# Redesigning a nanobody against a bacterial HMA domain-containing protein

The nanobody covers a patch of its target, a bacterial HMA domain-containing protein, made up of a helix, the loop leading into it and a neighbouring strand.

Target sequence: MKSIVLALATALTATAAWAGEQTVIVEVTGLTCPSCPYIAADAIKSLETVQILEVDYDAAAQLARYTVTYDDDVTSAAAVATASDGFGYPGRIVGDDGS

Starting nanobody: EVQLVESGGGLVQAGGSLRLFCAASGFTLRDYLTAWLRQAPGKRREWVALIFENGDTDYADSVKDRFTISRDNAKNTVSLQMNSLKPEDTAIYFCARMTLTNPTLWGQGTQVTVSS

Modelled complex:
Amino acid sequence: MKSIVLALATALTATAAWAGEQTVIVEVTGLTCPSCPYIAADAIKSLETVQILEVDYDAAAQLARYTVTYDDDVTSAAAVATASDGFGYPGRIVGDDGS
Amino acid sequence: EVQLVESGGGLVQAGGSLRLFCAASGFTLRDYLTAWLRQAPGKRREWVALIFENGDTDYADSVKDRFTISRDNAKNTVSLQMNSLKPEDTAIYFCARMTLTNPTLWGQGTQVTVSS
């Protein structure tokens, strides 16, 4: 049994090859209505390569935080963050305000 | 198998009316927010009308008072009644299931063409 084959396969699956894909949290506010977080999510996902992995919707605070992935060769964090602005749902990237 | 199938599109003269249908299989439409969206040539996709799980509706300003969304829970369909059609309404119309993490499940779309 050659362990080389198994070790080579696991090395090829290492996440070190994530060039281009980014993950950000977009905080969207102004979600004053029941449909608002759905419209904002659709606007964000309409961008090329963008996926929503998770959402934390706080109806009392009228905001949601979307965990979003995108290919930074195709779109940008700024584009993702502002995707819902045109609907009146301002967005921003969170989680990079100092550690 | 989960799918949405749009129908009822076609060619209609300006000022005319058309009714679109969206049939769901593999899931119950009543449990989700359902939307009609449209995409005209060379333009970004825009929302048109929404119907909520509880039956409440909402419309884009451009179609308000002309379009009516409704749902038939017994038939598991959503429809869009389009009245007073304008050439600007020409688009491919899509029915979509919306969620917060998986916001769309799309049908193939149905073409609506409004001639002047």
């Amino acid at each position: 049994m050659k362990s080389i084959v198994l070790a080579l396969a696991t090395a090829l699956t290492a996440t070190a090859a994530w060039a281009g894909e980014q993950t950000v949290i977009v905080e969207v506010t102004g979600l004053t209505c029941p449909s608002c977080p759905y419209i904002a999510a659709d606007a964000i996902k309409s961008l090329e390569t963008v996926q929503i992995l998770e959402v934390d919707y706080d109806a009392a605070a009228q905001l949601a935080r979307y965990t979003v992935t995108y290919d930074d060769d195709v779109t940008s964090a700024a584009a993702v963050a502002t995707a819902s602005d045109g609907f009146g749902y301002p967005g921003r990237i969170v989680g990079d305000d100092g550690s | 198998e989960v799918q949405l199938v749009e129908s009822g599109g076609g060619l209609v003269q300006a000022g005319g009316s058309l009714r679109l249908f969206c049939a769901a299989s593999g899931f119950t439409l009543r449990d989700y927010l359902t939307a009609w969206l449209r995409q005209a040539p060379g333009k970004r996709r825009e929302w048109v009308a929404l119907i909520f799980e509880n039956g409440d509706t909402d419309y884009a300003d451009s179609v308000k008072d002309r379009f009516t969304i409704s749902r038939d829970n017994a038939k598991n369909t959503v429809s869009l009644q389009m009245n007073s059609l304008k050439p600007e309404d020409t688009a491919i119309y899509f029915c979509a299931r919306m969620t917060l993490t998986n916001p769309t499940l799309w049908g193939q779309g149905t073409q609506v063409t409004v001639s002047s």

Numbering is sequential along each chain and follows no antibody scheme. At the start, nanobody CDR2 lies against target P34 and S35, where the helix begins. CDR1 meets target Y38, while CDR3 stretches from target Y38 and D42 on the helix to E54 and V55 on the strand. Framework R45 forms a salt bridge with target D42.

All structures and binding outcomes here are computed predictions, untested by experiment. Every swap is in the nanobody, and each variant is compared with the working design, the best so far.

## 1. R30G and F52L

R30 in CDR1 has no lasting target contact, while F52 in CDR2 rests on target P34 and S35. What happens when both shrink?

Predicted binding is reduced. The variant has no reliable pose, so neither swap can be singled out.

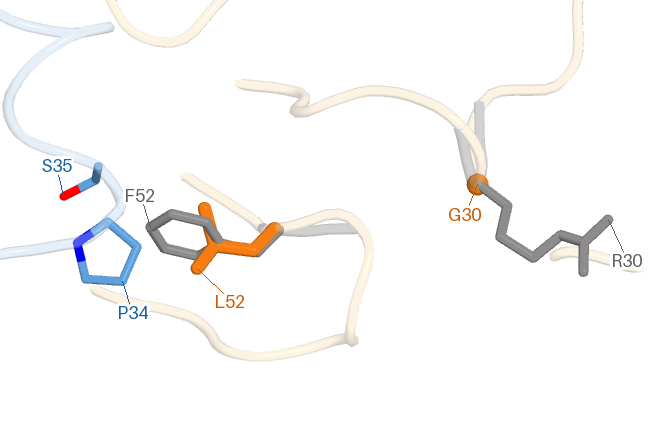
R30G and F52L overlaid on the earlier pose near target P34 and S35, with old side chains gray, new ones orange and target residues blue. Throughout, dashed lines are the polar contacts of just the one model drawn; only those that persist from model to model count as bonds in the text.

## 2. M98I and P103Y

In CDR3, M98 lies against target Y38 and D42, and P103 grazes target K45. How do isoleucine and tyrosine compare?

The variant ranks lower, and its placement is uncertain. Losing proline may loosen the loop, though isoleucine could also fit poorly.

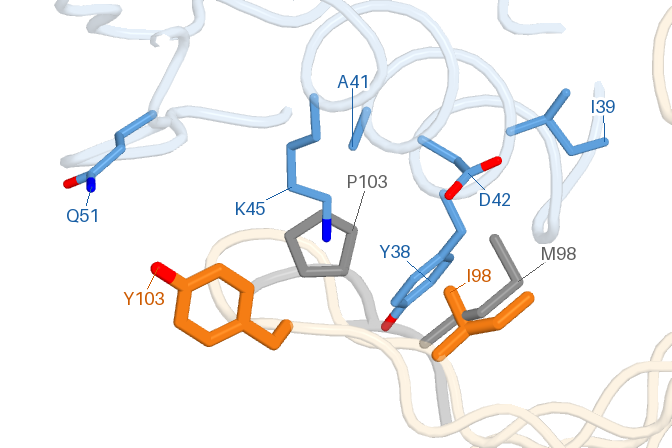
M98I and P103Y near target Y38, D42 and K45.

## 3. D58N and L100A

D58 in CDR2 brushes target S35, and L100 in CDR3 sits among target P37, Y38 and V55. What follows from neutralizing one and shortening the other?

The predicted effect is negative, with no dependable pose. Alanine probably underfills the space between helix and strand, but the lost charge may also matter.

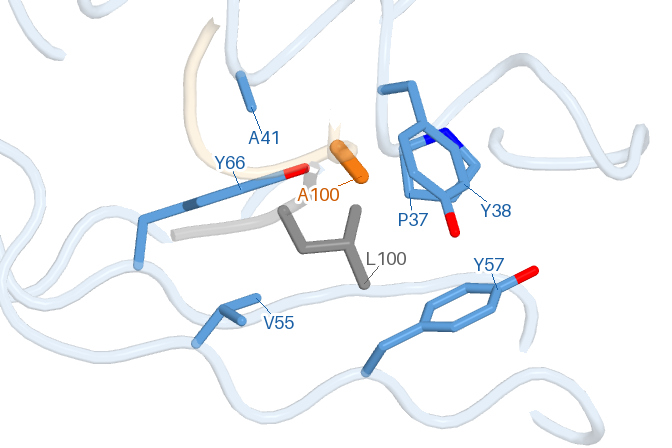
L100A overlaid on the earlier pose near target P37, Y38 and V55.

## 4. F52L, T99W and T101I

F52 covers target P34 and S35. In CDR3, T99 skims target Y38 and A41, and T101 meets target E54 and V55. How does this trio of swaps fare?

Predicted affinity is lower. No clear pose emerges. Tryptophan may crowd the helix, although its effect is not isolated here.

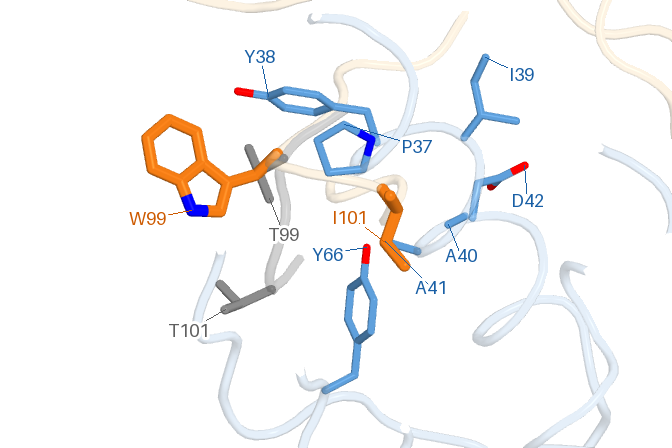
T101I and T99W overlaid on the earlier pose near target Y38, A41 and D42.

## 5. L50Y, L100Y and T101S

L50 in CDR2 just reaches target S35, L100 contacts target P37, Y38 and V55, and T101 lies on target E54 and V55. What do two tyrosines and a serine do?

They are predicted to weaken binding, so the starting sequence remains the working design. Without a trustworthy pose, crowding by the larger, more polar rings is only a guess.

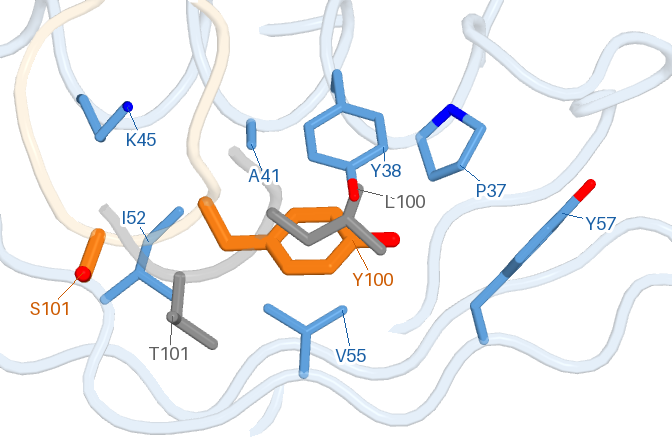
L100Y and T101S near target P37, Y38 and V55.

## 6. D58E, M98V and T101I

D58 hardly reaches target S35, M98 leans on target Y38 and D42, and T101 touches target E54 and V55. What comes of a longer acid, a shorter hydrophobe and the loss of a hydroxyl?

Predicted binding is greatly improved, and all three swaps enter the working design. E58 lies against target P34 and S35, hydrogen bonding to the serine's side chain and backbone. V98 keeps target Y38, I101 meets target I52, and framework W47 gains contact with target D42. Extra reach at 58 and better nonpolar packing in CDR3 plausibly contribute, but the credit cannot be divided.

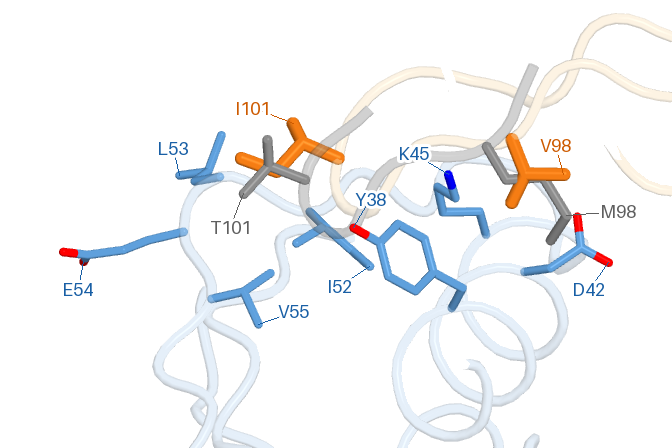
T101I and M98V near target Y38, D42 and I52.

## 7. T99W

T99 now makes a backbone hydrogen bond to target K45. What does tryptophan alone do here?

The variant ranks far lower and cannot be placed with confidence. Although the old bond uses the backbone, such a bulky side chain may prevent the loop from adopting the shape that presents it.

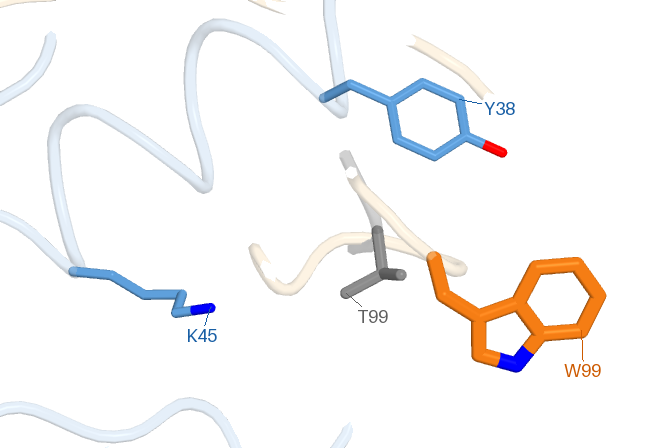
T99W near target Y38 and K45.

## 8. F52L

F52 still rests on target P34 and S35. What if leucine replaces it, with no other change?

Predicted affinity is much lower. L52 touches only target P34, E58 loses its bond to the backbone of target S35, and framework R44 leaves target F87. In this background, the ring may help seat CDR2 at the start of the helix.

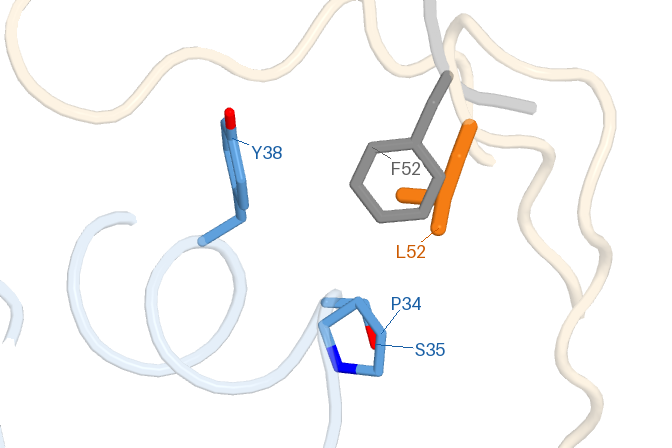
F52L near target P34, S35 and Y38.

## 9. N102D

N102 in CDR3 hydrogen bonds through its backbone to target K45. Does an acid of similar shape make a difference?

The predicted effect is positive, and D102 is carried forward. The same backbone bond remains, so the gain may come from attraction between the new negative charge and the nearby lysine.

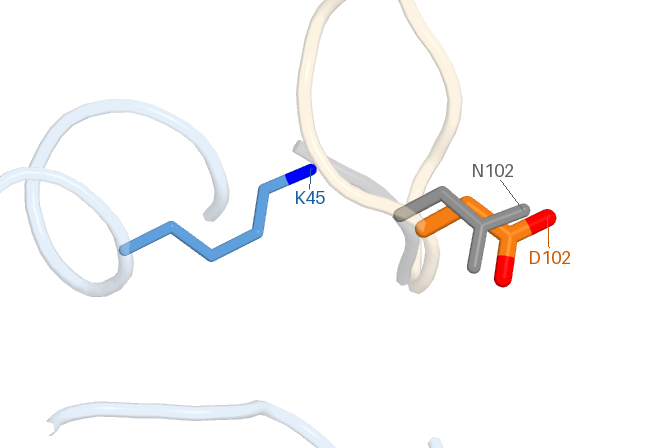
N102D beside target K45.

## 10. L29S and F52L

L29 in CDR1 makes no consistent target contact, and F52 lies on target P34 and S35. How do serine and leucine fare together?

Predicted affinity is higher, and both swaps join the working design. L52 retains both contacts, and nanobody L33 now reaches target S35. E58 gives up its packing on that serine and its bond to the serine's backbone.

These contacts do not explain the gain. Since F52L alone ranks far lower in variant 8, its effect seems to depend on context, perhaps S29 or D102.

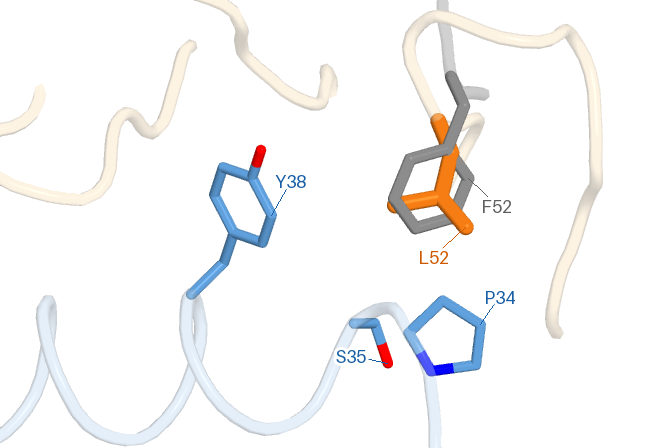
F52L near target P34, S35 and Y38.

## 11. L52F, E58D and I101T

L52 touches target P34 and S35, E58 hydrogen bonds to target S35, and I101 now spans the target strand from I52 to V55. What if all three revert?

Predicted binding is sharply reduced. F52 adds target Y38 and D58 keeps the hydrogen bond, but T101 holds only target I52, and nanobody L33 loses target S35. Thinner coverage of the strand is a plausible cause, though it is not isolated.

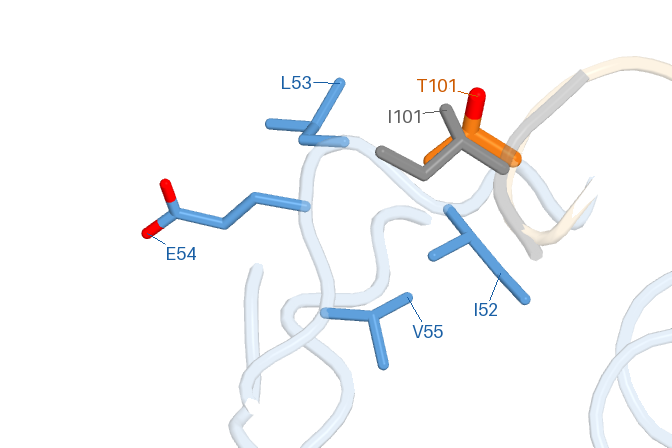
I101T beside target I52, L53, E54 and V55.

## 12. L33M, T99V and L100F

L33 in CDR1 contacts target S35 and Y38, the T99 backbone bonds to target K45, and L100 nestles among target P37, Y38 and V55. What do these three nonpolar replacements bring?

The predicted effect is strongly negative. With no reliable pose, contacts cannot identify the cause, but reshaping several side chains along the helix may spoil the fit.

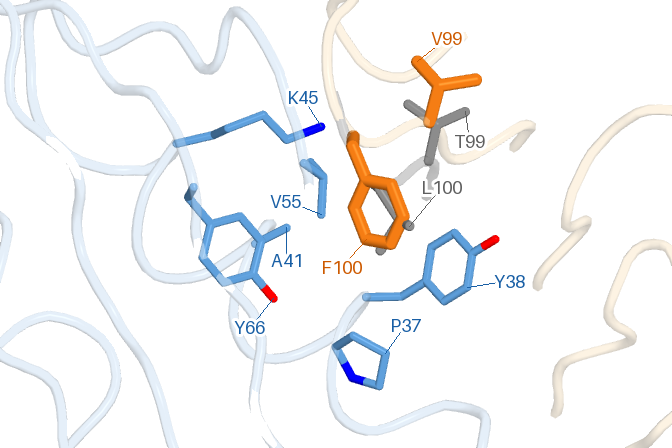
L100F and T99V near target P37, Y38, K45 and V55.

## 13. L52F, V98L and I101T

L52 meets target P34 and S35, V98 touches target Y38, and I101 covers target I52 through V55. What happens when the first two grow and the third turns polar?

This variant ranks far lower. F52 adds target Y38, L98 adds target D42, and E58 regains its bond to the backbone of target S35. T101, however, keeps only target I52 and E54. The added contacts may fail to offset the lost strand packing, or may themselves be unfavorable.

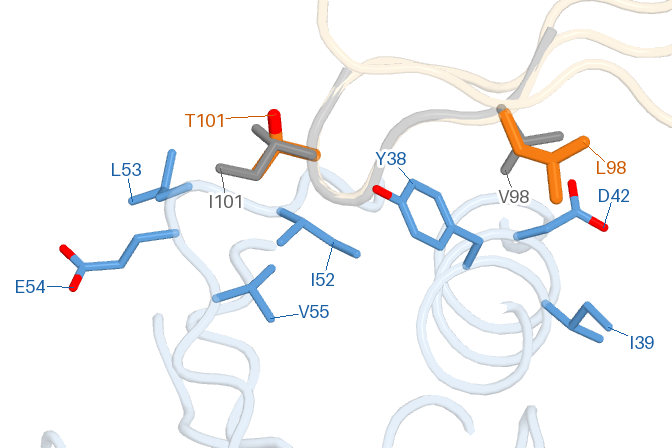
I101T and V98L near target Y38, D42 and I52 through V55.

## 14. L33W, T99A and L100M

L33 lies against target S35 and Y38, T99 offers its backbone to target K45, and L100 touches target P37, Y38 and V55. How do a larger, a smaller and a more flexible side chain fare?

They are predicted to weaken binding greatly, and the pose is unresolved. Tryptophan could crowd target Y38, though either CDR3 swap might also be responsible.

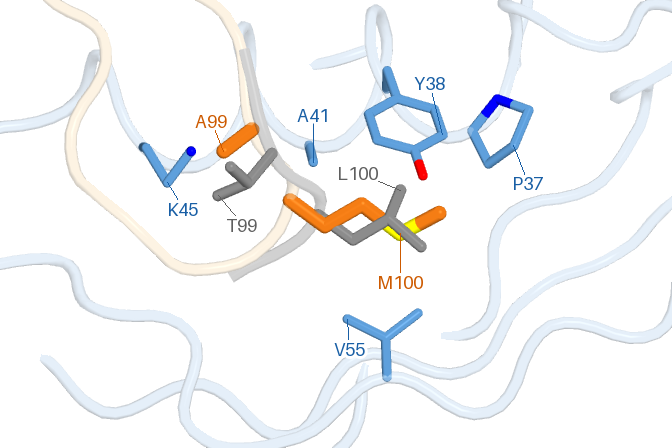
L100M and T99A near target P37, Y38, K45 and V55.

## 15. N54S

N54 in CDR2 has no persistent contact with the target. What does serine change?

Predicted binding is essentially unchanged, and the working design keeps N54. S54 makes no stable contact either, which probably explains why either small polar residue serves.

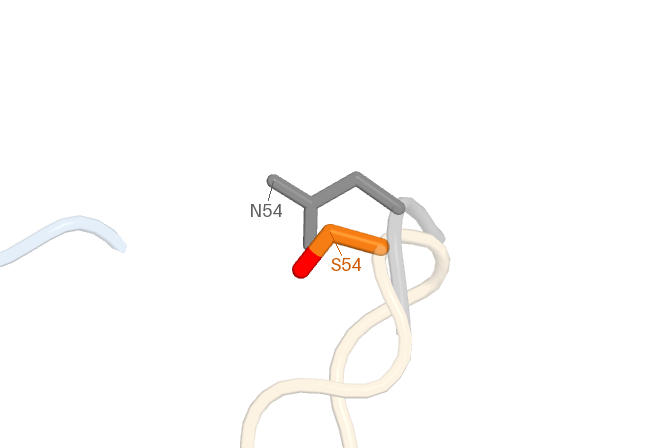
N54S, with no target residue close enough to draw.

## 16. L100F

L100 bridges target P37 and Y38 on the helix and V55 on the strand. How does an aromatic ring compare?

Predicted affinity is lower. F100 touches the same residues, but L52 loses target S35, and I101 loses target E54 and V55. The ring may act as a wedge, keeping its own contacts while lifting other side chains away.

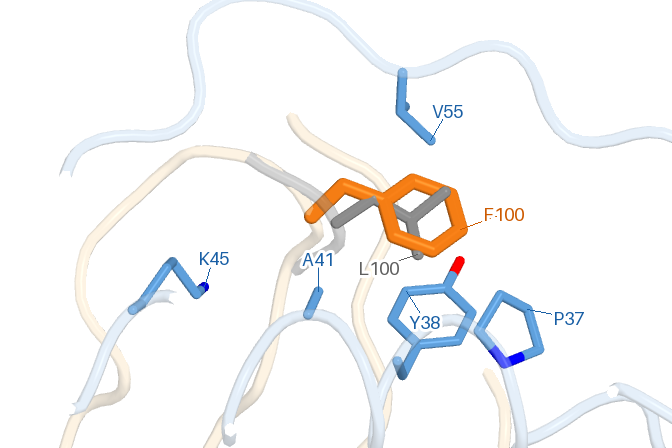
L100F near target P37, Y38 and V55.

## 17. R30G, V98L and I101T

R30 has no regular target partner, V98 rests on target Y38, and I101 runs along target I52 through V55. What is the combined effect of these swaps?

Predicted binding is greatly reduced. G30 still lacks a partner, L98 adds target D42, and T101 touches only target I52 and E54. Framework W47 loses target I39, D42 and F87. Poorer packing at both the strand and the framework probably contributes, with no single swap clearly responsible.

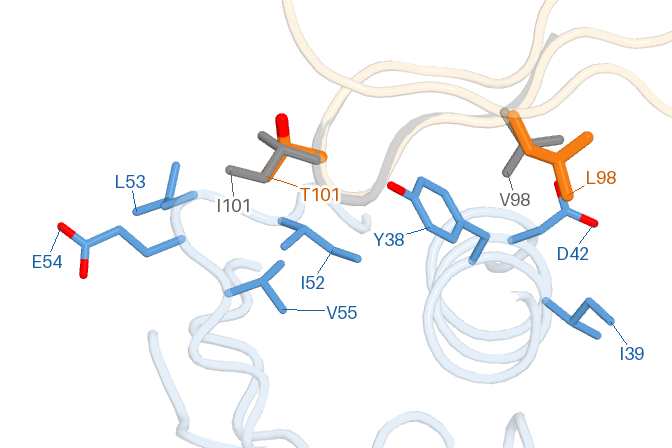
I101T and V98L near target Y38, I39, D42 and I52 through V55.

## 18. L33M, D102N and P103D

L33 contacts target S35 and Y38. D102 bonds through its backbone to target K45, which P103 only brushes. What follows when methionine enters CDR1 and the acid moves one position along CDR3?

The variant ranks far lower, with no convincing pose. D102N undoes the swap favored in variant 9, and losing proline may loosen the loop, but L33M cannot be excluded.

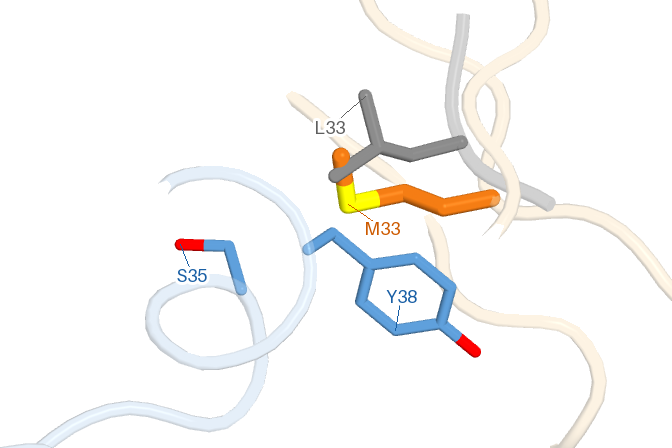
L33M near target S35 and Y38.

## The final design and what this target favors

The best design overall is variant 10, which carries L29S, F52L, D58E, M98V, T101I and N102D. It ranks far higher than the start, and its interface is modelled with confidence.

Final nanobody: EVQLVESGGGLVQAGGSLRLFCAASGFTSRDYLTAWLRQAPGKRREWVALILENGDTEYADSVKDRFTISRDNAKNTVSLQMNSLKPEDTAIYFCARVTLIDPTLWGQGTQVTVSS

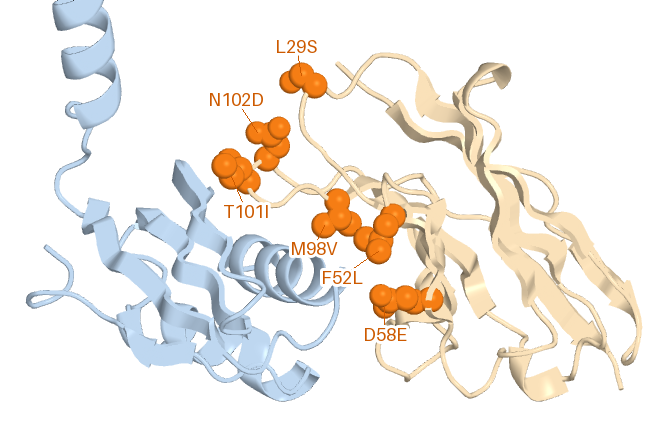
The final complex, with the target pale blue, the nanobody pale orange and side chains that differ from the start as orange spheres.

The predictions favor a core of modestly sized aliphatic side chains: L33 and V98 against target Y38, L100 between helix and strand, and I101 along target I52 through V55. Every variant that returns I101 to threonine ranks far lower, though always alongside other swaps. Nanobody L50 and L52 cover the start of the helix, while framework W47 lies against target I39, D42 and F87.

Polar contacts border this core. E58 hydrogen bonds to target S35, T104 to target D42, and the backbones of T99 and D102 to target K45. Beside that lysine, the predictions prefer an acid to an amide at 102.

The clearest things to avoid are tryptophan at nanobody position 99 and phenylalanine at 100, each of which lowers predicted affinity on its own. Variants replacing L33 or P103 also rank lower, but those swaps are never isolated. At nanobody position 52, the choice between leucine and phenylalanine appears to depend on the rest of the sequence.